# Shaping a nanobody against a streptococcal DUF960 protein

Our target was a DUF960 domain-containing protein from Streptococcus.

Target sequence: MAFTNTKGRYASFGVVTSLPPELIDVFWEILDNNLKDVFTLDTLLTFQLVNNQGQLSFKYYDKYSKTVIVSDYATKFDPFYPEIVQIIDNNGRETIILPYELDIDL

Starting nanobody, numbered sequentially like the target: QLQLVESGGGLVQAGGSMRLSCAASRNIILYYLGWHRQAPGKQRELVAKIFFSTTDYADSVKGRFTISRDNTKNTVYLQMNSLKVEDTAVYYCAAREDGSSLDYWGQGTQVTVSS

Predicted structure:
Amino acid sequence: MAFTNTKGRYASFGVVTSLPPELIDVFWEILDNNLKDVFTLDTLLTFQLVNNQGQLSFKYYDKYSKTVIVSDYATKFDPFYPEIVQIIDNNGRETIILPYELDIDL
Amino acid sequence: QLQLVESGGGLVQAGGSMRLSCAASRNIILYYLGWHRQAPGKQRELVAKIFFSTTDYADSVKGRFTISRDNTKNTVYLQMNSLKVEDTAVYYCAAREDGSSLDYWGQGTQVTVSS
């Protein structure tokens, strides 16, 4: 099971240059407090940053249950934030990353 | 398993327009989706791909083709404008679930652009 043996946590270049540190930390809070021990997590987690009436919401898309988990924040939505942010677990190396940094060759 | 069925191909005059559709057998929200084409005697090439609202296009179709998706209908589209004879090919819908290495392909639909 992914995210069960954390050895280190990282943020990619794309993430650190496009999101403020306090929002980067929110992804770890959601993972630790709302997702671990609740869902069976895949090695790649996908979050969508959405505009909720001018404020930021985080949508987590769970692959197994097909459930969408929404976490609302009292932070202003910024359309220059990346729409999709992901977390990948490489054998305990957990990295917040943007989709284009995964080099998907469809 | 995911099944993809293309439709909308056929014969069209150069300069004309055509819209291809690809119906998916299940929810496509977490899928990278794309269109490829293969002209006679040529290798299959990427035409366009989409993931959420992020799109990418082959240089040869930029400004003429538009990929889009309707998640409520589990359908991806390719709007083709200003068609050229060089666009003549079999067009294939392709999909890969986010985090997967497995690609799904449709059977293809023929697009023929006549002068």

All the structures and binding effects here came from computation, not measurement.

## The loops around target Y61 and D103

We began with L30H+F51E, which ranked far lower than the starting nanobody. Binder L30 had rested against target T46, Y61 and K63, and binder F51 against target P99. With both made polar, no reliable pose emerged, perhaps because hydrophobic contact was lost. The start remained our template, the best design so far.

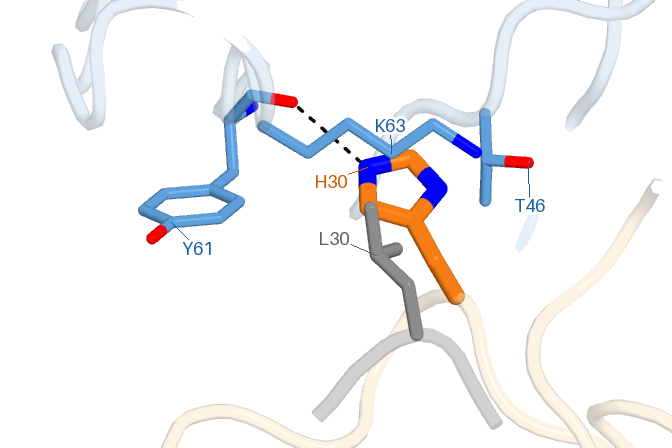
L30H beside target T46, Y61 and K63, with the old side chain gray, the new one orange and target residues blue. Dashes in these pictures mark polar contacts in a single prediction; the text counts only contacts that most of the models share.

With D98S+D103L, computed binding went up. Binder D98 had hydrogen-bonded to target T46, Q86 and K63; serine bonded to Q86 and the target's own D103. Binder position 103 only grazed target L106 either way. Shedding two negative charges near the target's acidic tail may have helped, and both mutations entered the template.

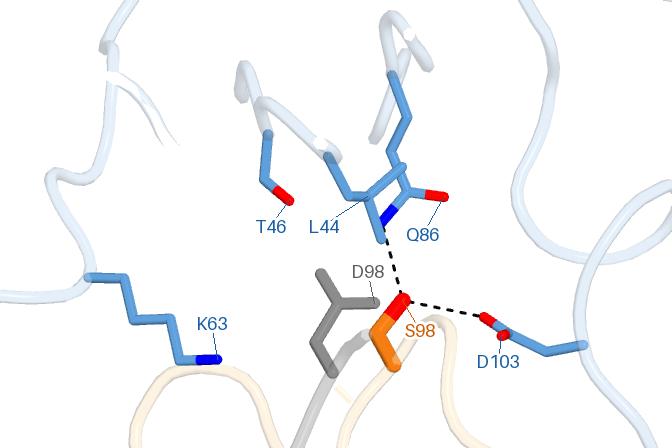
D98S with target T46, K63, Q86 and D103.

I29L+S98Y was predicted to bind far more weakly. The tyrosine traded serine's hydrogen bonds for packing on target L44, T46 and K63 and a bond to the Y61 backbone, while binder residue 29 nearly lost touch with Y61. The pose shifted, suggesting that the ring did not fit serine's place.

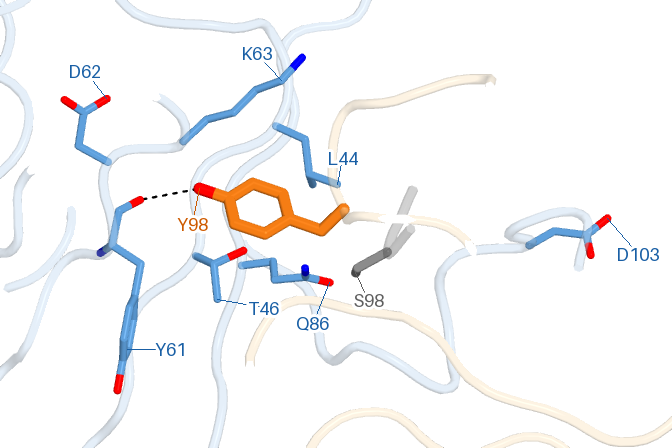
S98Y among target L44, T46, Y61 and K63.

Y32H+F52Y ranked higher and became the template. Histidine preserved the hydrogen bond and packing with target D103, while binder Y52 kept target T46, Q48 and I84 but left Y61. Binder N27 and L30 now engaged Y61, and the binder's T54 backbone bonded to target E83. The gain may have come from these neighbours settling in.

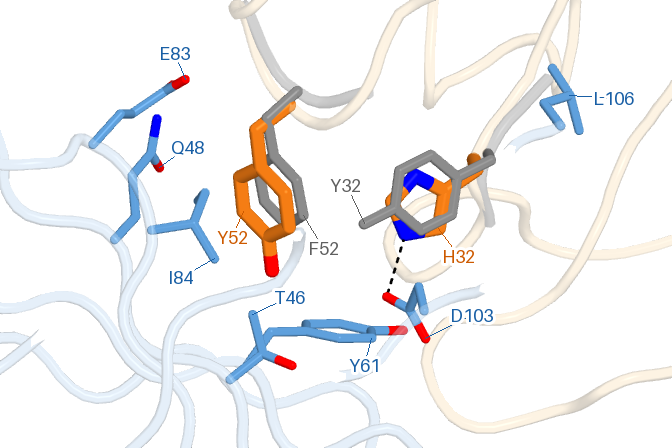
F52Y and Y32H with target T46, Q48, I84 and D103.

## Target E83 and the interface edges

Computed binding went down with S53N+L103Y. Asparagine kept serine's bonds to target E83, and tyrosine added a bond to the target's D105 backbone and packing on L106. But binder A94 lost L106, so the new contacts may have come at an existing one's expense.

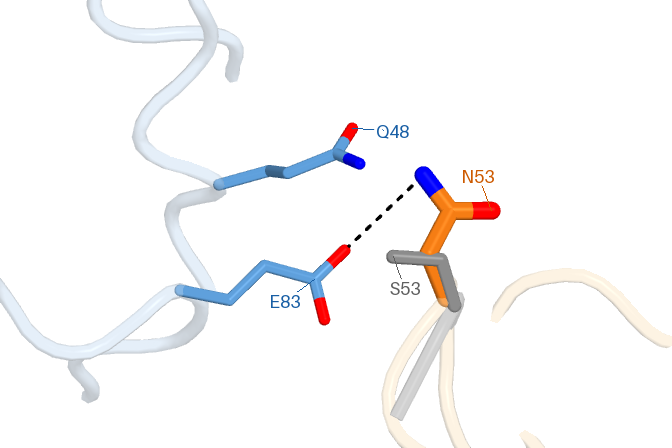
S53N near target Q48 and E83.

S53R+S98T ranked far lower. Threonine retained the bonds to target Q86 and D103 and touched L44, but arginine lost target E83 and found no steady partner. Contacts with target Y61 and Q48 also went. Despite its complementary charge, arginine was probably too long for this spot.

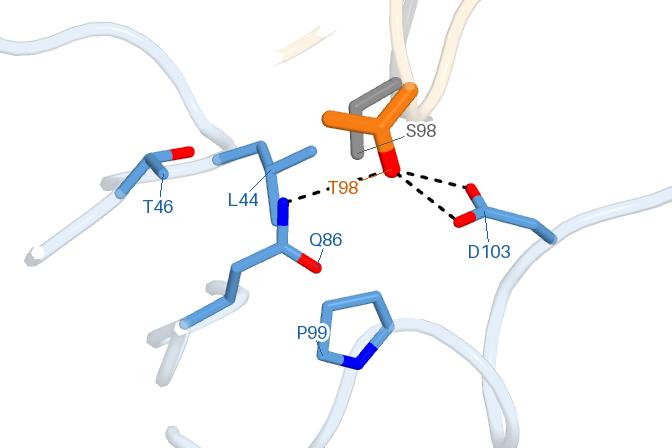
S98T with target L44, Q86 and D103.

N27E+L33K was predicted to bind more tightly, and both mutations joined the template. Glutamate hydrogen-bonded to target Y61 as asparagine had, and binder residue 33 still just brushed target L106. The contacts did not explain the gain, although glutamate might have suited the nearby target lysines, K63 and K66.

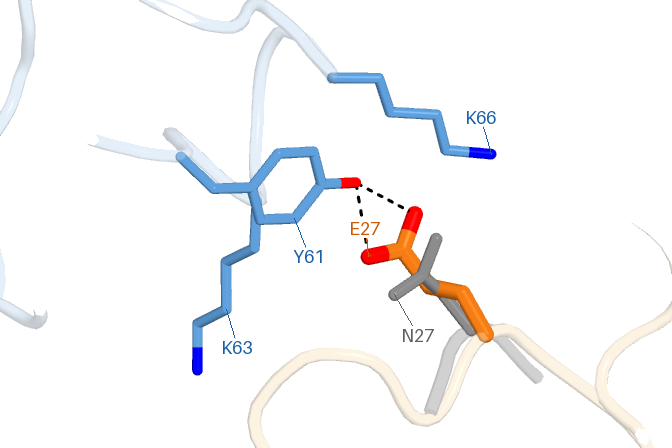
N27E beside target Y61, K63 and K66.

E27N+F51R sent computed binding sharply down. Binder E27 had bonded to target Y61, and binder F51 had covered target I84 and P99; now the nanobody could not be placed with confidence. Since earlier templates had docked with asparagine, the likelier cause was a charge on that hydrophobic patch.

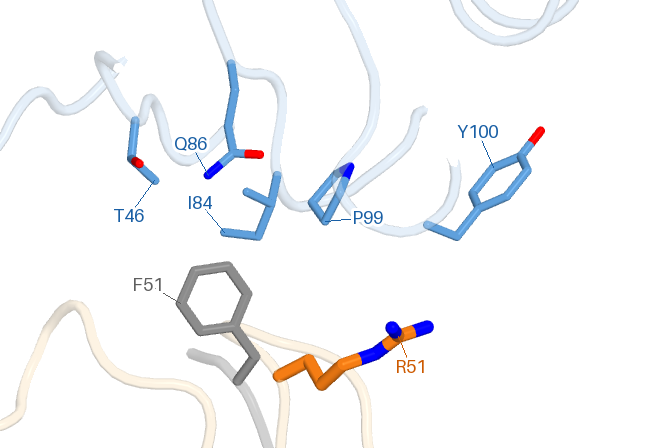
F51R laid onto the template's pose, near target I84, Q86 and P99.

Next came S53Y+A94S, which ranked far lower. The template's S53 had bonded to target E83 and its A94 had touched target L106, but this design had no dependable pose. Bulk at the first site or polarity at the second could have been responsible.

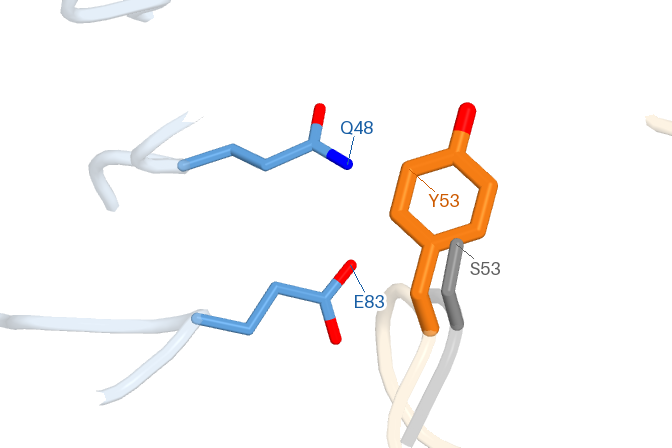
S53Y overlaid on the template's pose, beside target Q48 and E83.

## The target's C-terminal tail

For H32R+T54D, predicted binding was much weaker. Arginine replaced histidine's hydrogen bond with a salt bridge to target D103, but binder H36 and R96 lost contacts with target L106. Aspartate kept only the backbone bond to target E83, losing threonine's side-chain bond. Crowding at the tail or repulsion from E83 may have outweighed the bridge.

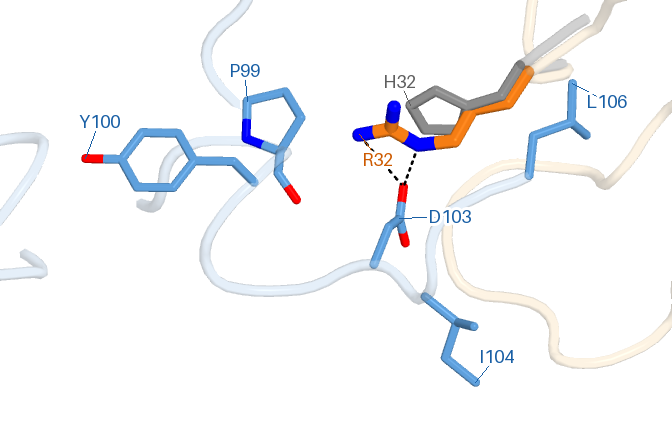
H32R with target D103, I104 and L106.

K33L+L103D restored two starting residues and ranked lower. Both positions still skimmed target L106, while binder L30 lost target T46 and binder K49 lost L106. Making the binder more negative near the acidic tail was a plausible cost.

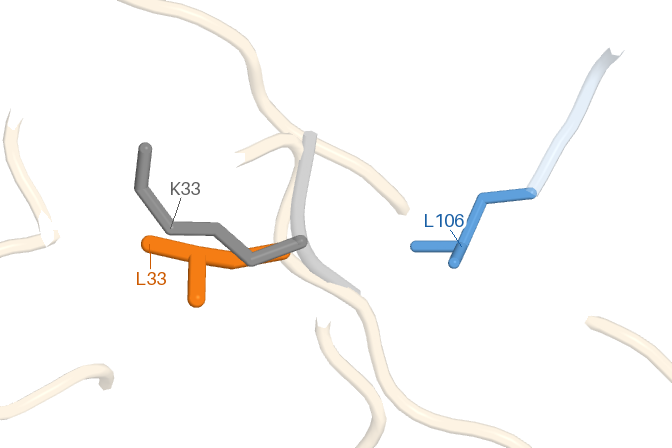
K33L next to target L106.

With R96F+S101M, computed binding fell steeply. Binder R96 had bonded to the backbone of target I104 and D105 and lain against I104 and L106, whereas binder S101 hardly reached I104. No convincing complex formed, possibly because phenylalanine could not supply arginine's hydrogen bonds.

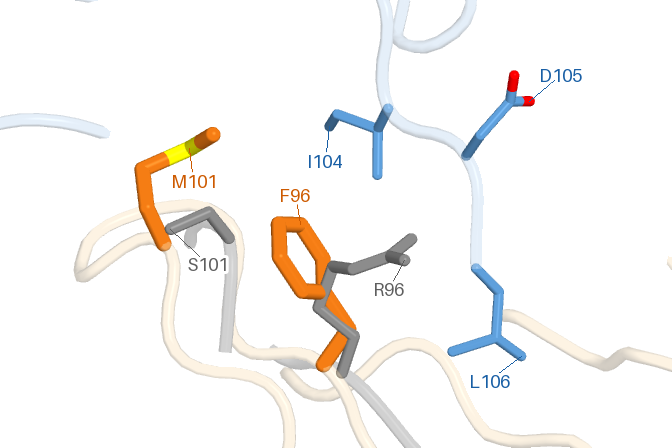
R96F and S101M along target I104, D105 and L106.

## The strand surface around target I84

K33E+Y52N ranked far below the template and yielded no trustworthy pose. Binder Y52 had spanned target T46, Q48 and I84, a surface asparagine was probably too small to cover. Reversing the charge at binder position 33, on the fringe of target L106, may have added to the loss.

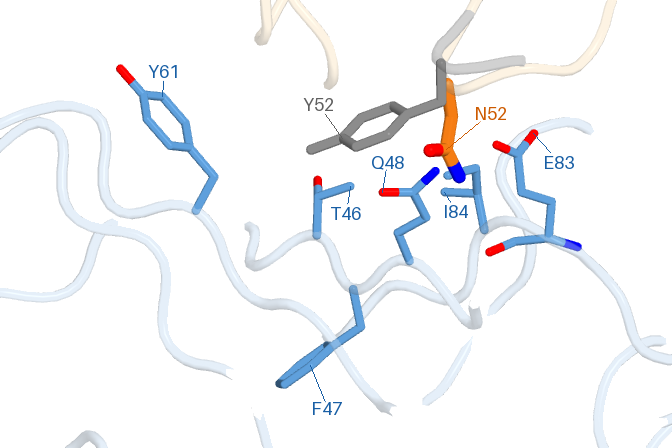
Y52N placed on the template's pose, with target T46, Q48 and I84.

E27N+F51Y was predicted to bind more weakly. Asparagine kept the bond to target Y61, and tyrosine kept target I84 and P99 while adding a bond to Q86. Binder L30, however, lost target T46. The extra hydrogen bond was not enough, though we could not assign the decline to either mutation.

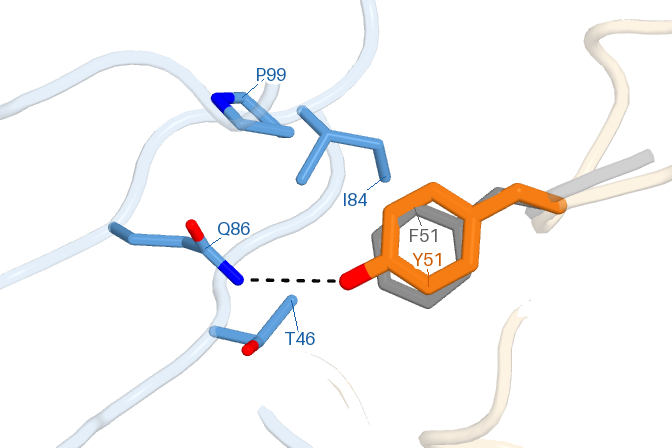
F51Y among target I84, Q86 and P99.

L30T+Y52H brought a large drop in computed binding. Of leucine's target partners, T46, Y61 and K63, threonine only brushed K63. Histidine held target I84 but gave up T46 and Q48, and binder A94 and R96 lost tail contacts. Smaller, more polar side chains apparently covered this surface poorly.

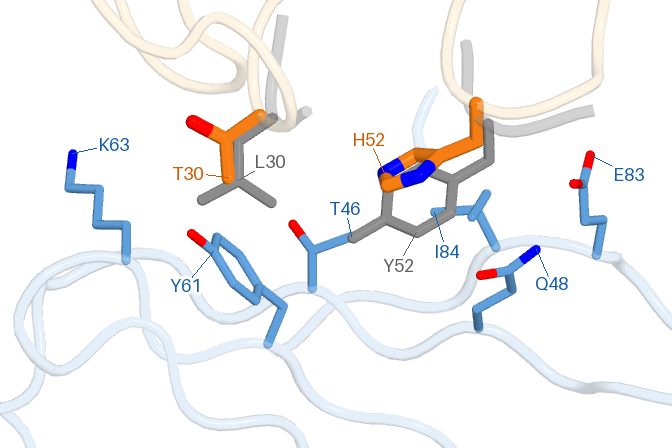
Y52H and L30T with target T46, Q48, Y61, K63 and I84.

## Across the strands and the tail

F51M+R96N ranked much lower, with no well-defined pose. It removed both the ring lying on target I84 and P99 and the arginine holding target I104 to L106. Methionine may have lacked the shape, or asparagine the reach.

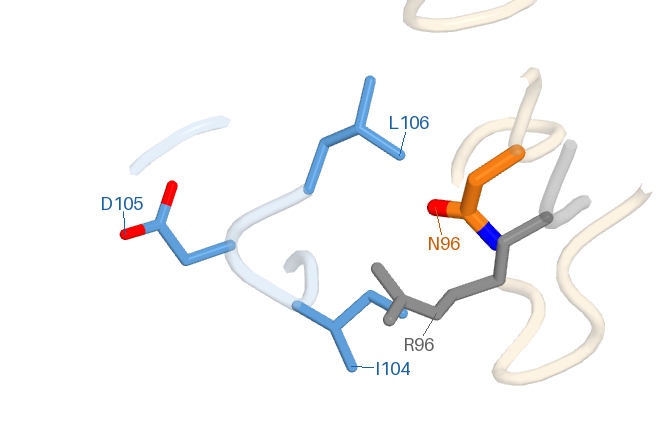
R96N beside target I104, D105 and L106.

Predicted binding was far weaker for G34W+S98Y. Binder G34 had scarcely met target L106, and binder S98 had bonded to target Q86 and D103. With large rings at both sites, no reliable placement was found, which suggested a lack of room.

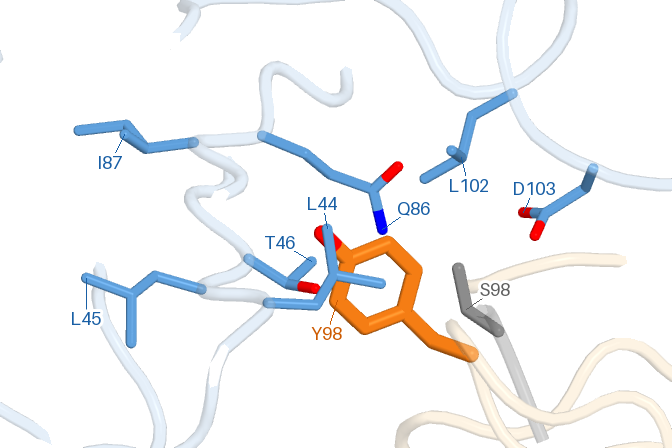
S98Y superimposed on the template's pose, near target L44, Q86 and D103.

Y52G+S53T lowered computed binding greatly and left the pose uncertain. Glycine removed the ring that had covered target T46, Q48 and I84, which seemed the larger disruption. Threonine kept a hydroxyl, but its branching could also have disturbed the bonds to target E83.

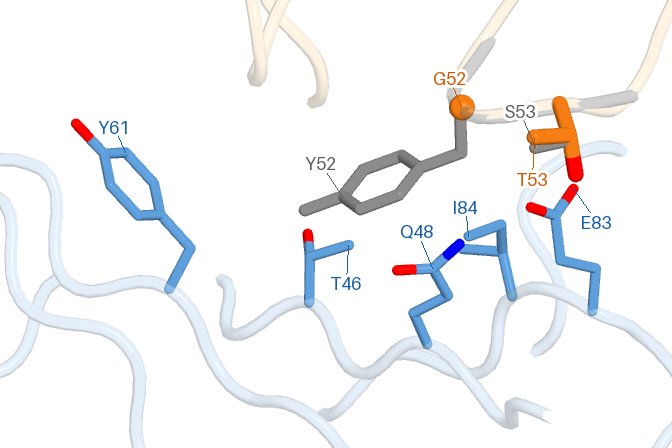
Y52G and S53T laid onto the template's pose, with target T46, Q48, E83 and I84.

Y52F+S98D ranked far lower. Phenylalanine exchanged target T46 for Y61, and binder E27 lost its bond to Y61. Aspartate bonded to target T46 and Q86, but both it and binder H32 were now out of contact with target D103, consistent with repulsion between the two aspartates.

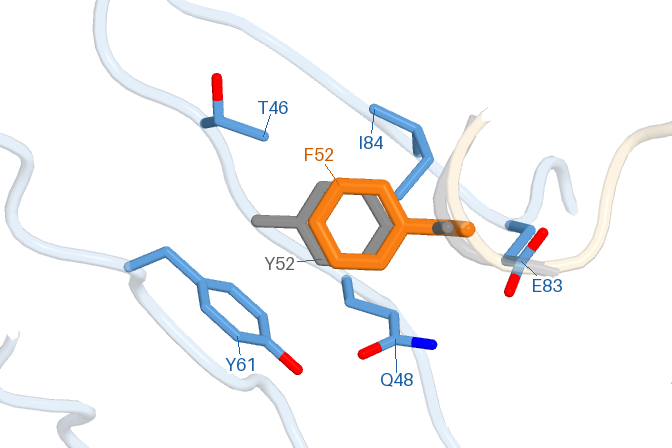
Y52F with target T46, Q48, Y61 and I84.

## The whole interface

The best design carried N27E+Y32H+L33K+F52Y+D98S+D103L. It ranked far higher than the start, with a confidently predicted interface.

Final sequence: QLQLVESGGGLVQAGGSMRLSCAASREIILYHKGWHRQAPGKQRELVAKIFYSTTDYADSVKGRFTISRDNTKNTVYLQMNSLKVEDTAVYYCAARESGSSLLYWGQGTQVTVSS

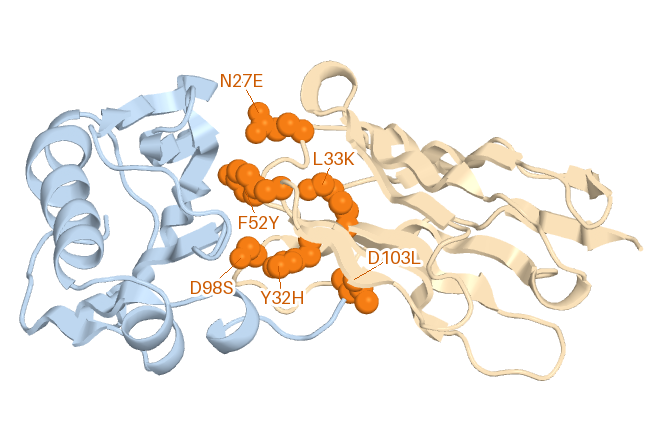
The final complex, with the target pale blue, the binder pale orange and side chains that differ from the start as orange spheres.

So what did this target want? Because mutations came in pairs, the preferences at single positions remained inferences. For packing, the predictions favored binder L30 against target T46, Y61 and K63, binder F51 on target I84 and P99, and binder Y52 across target T46, Q48 and I84.

Around that core, they favored compact hydrogen-bonding side chains: binder S53 and T54 at target E83, and binder H32 and S98 at target D103. Binder E27 bonded to target Y61, while binder R96 held the backbone of the target's tail, with binder K33 and L103 preferred nearby.

The predictions argued against shrinking the packing residues or giving them a charge, putting bulky side chains at binder positions 53 and 98, and adding negative charge near the target's acidic tail. A new hydrogen bond or salt bridge often failed to make up for contacts lost elsewhere.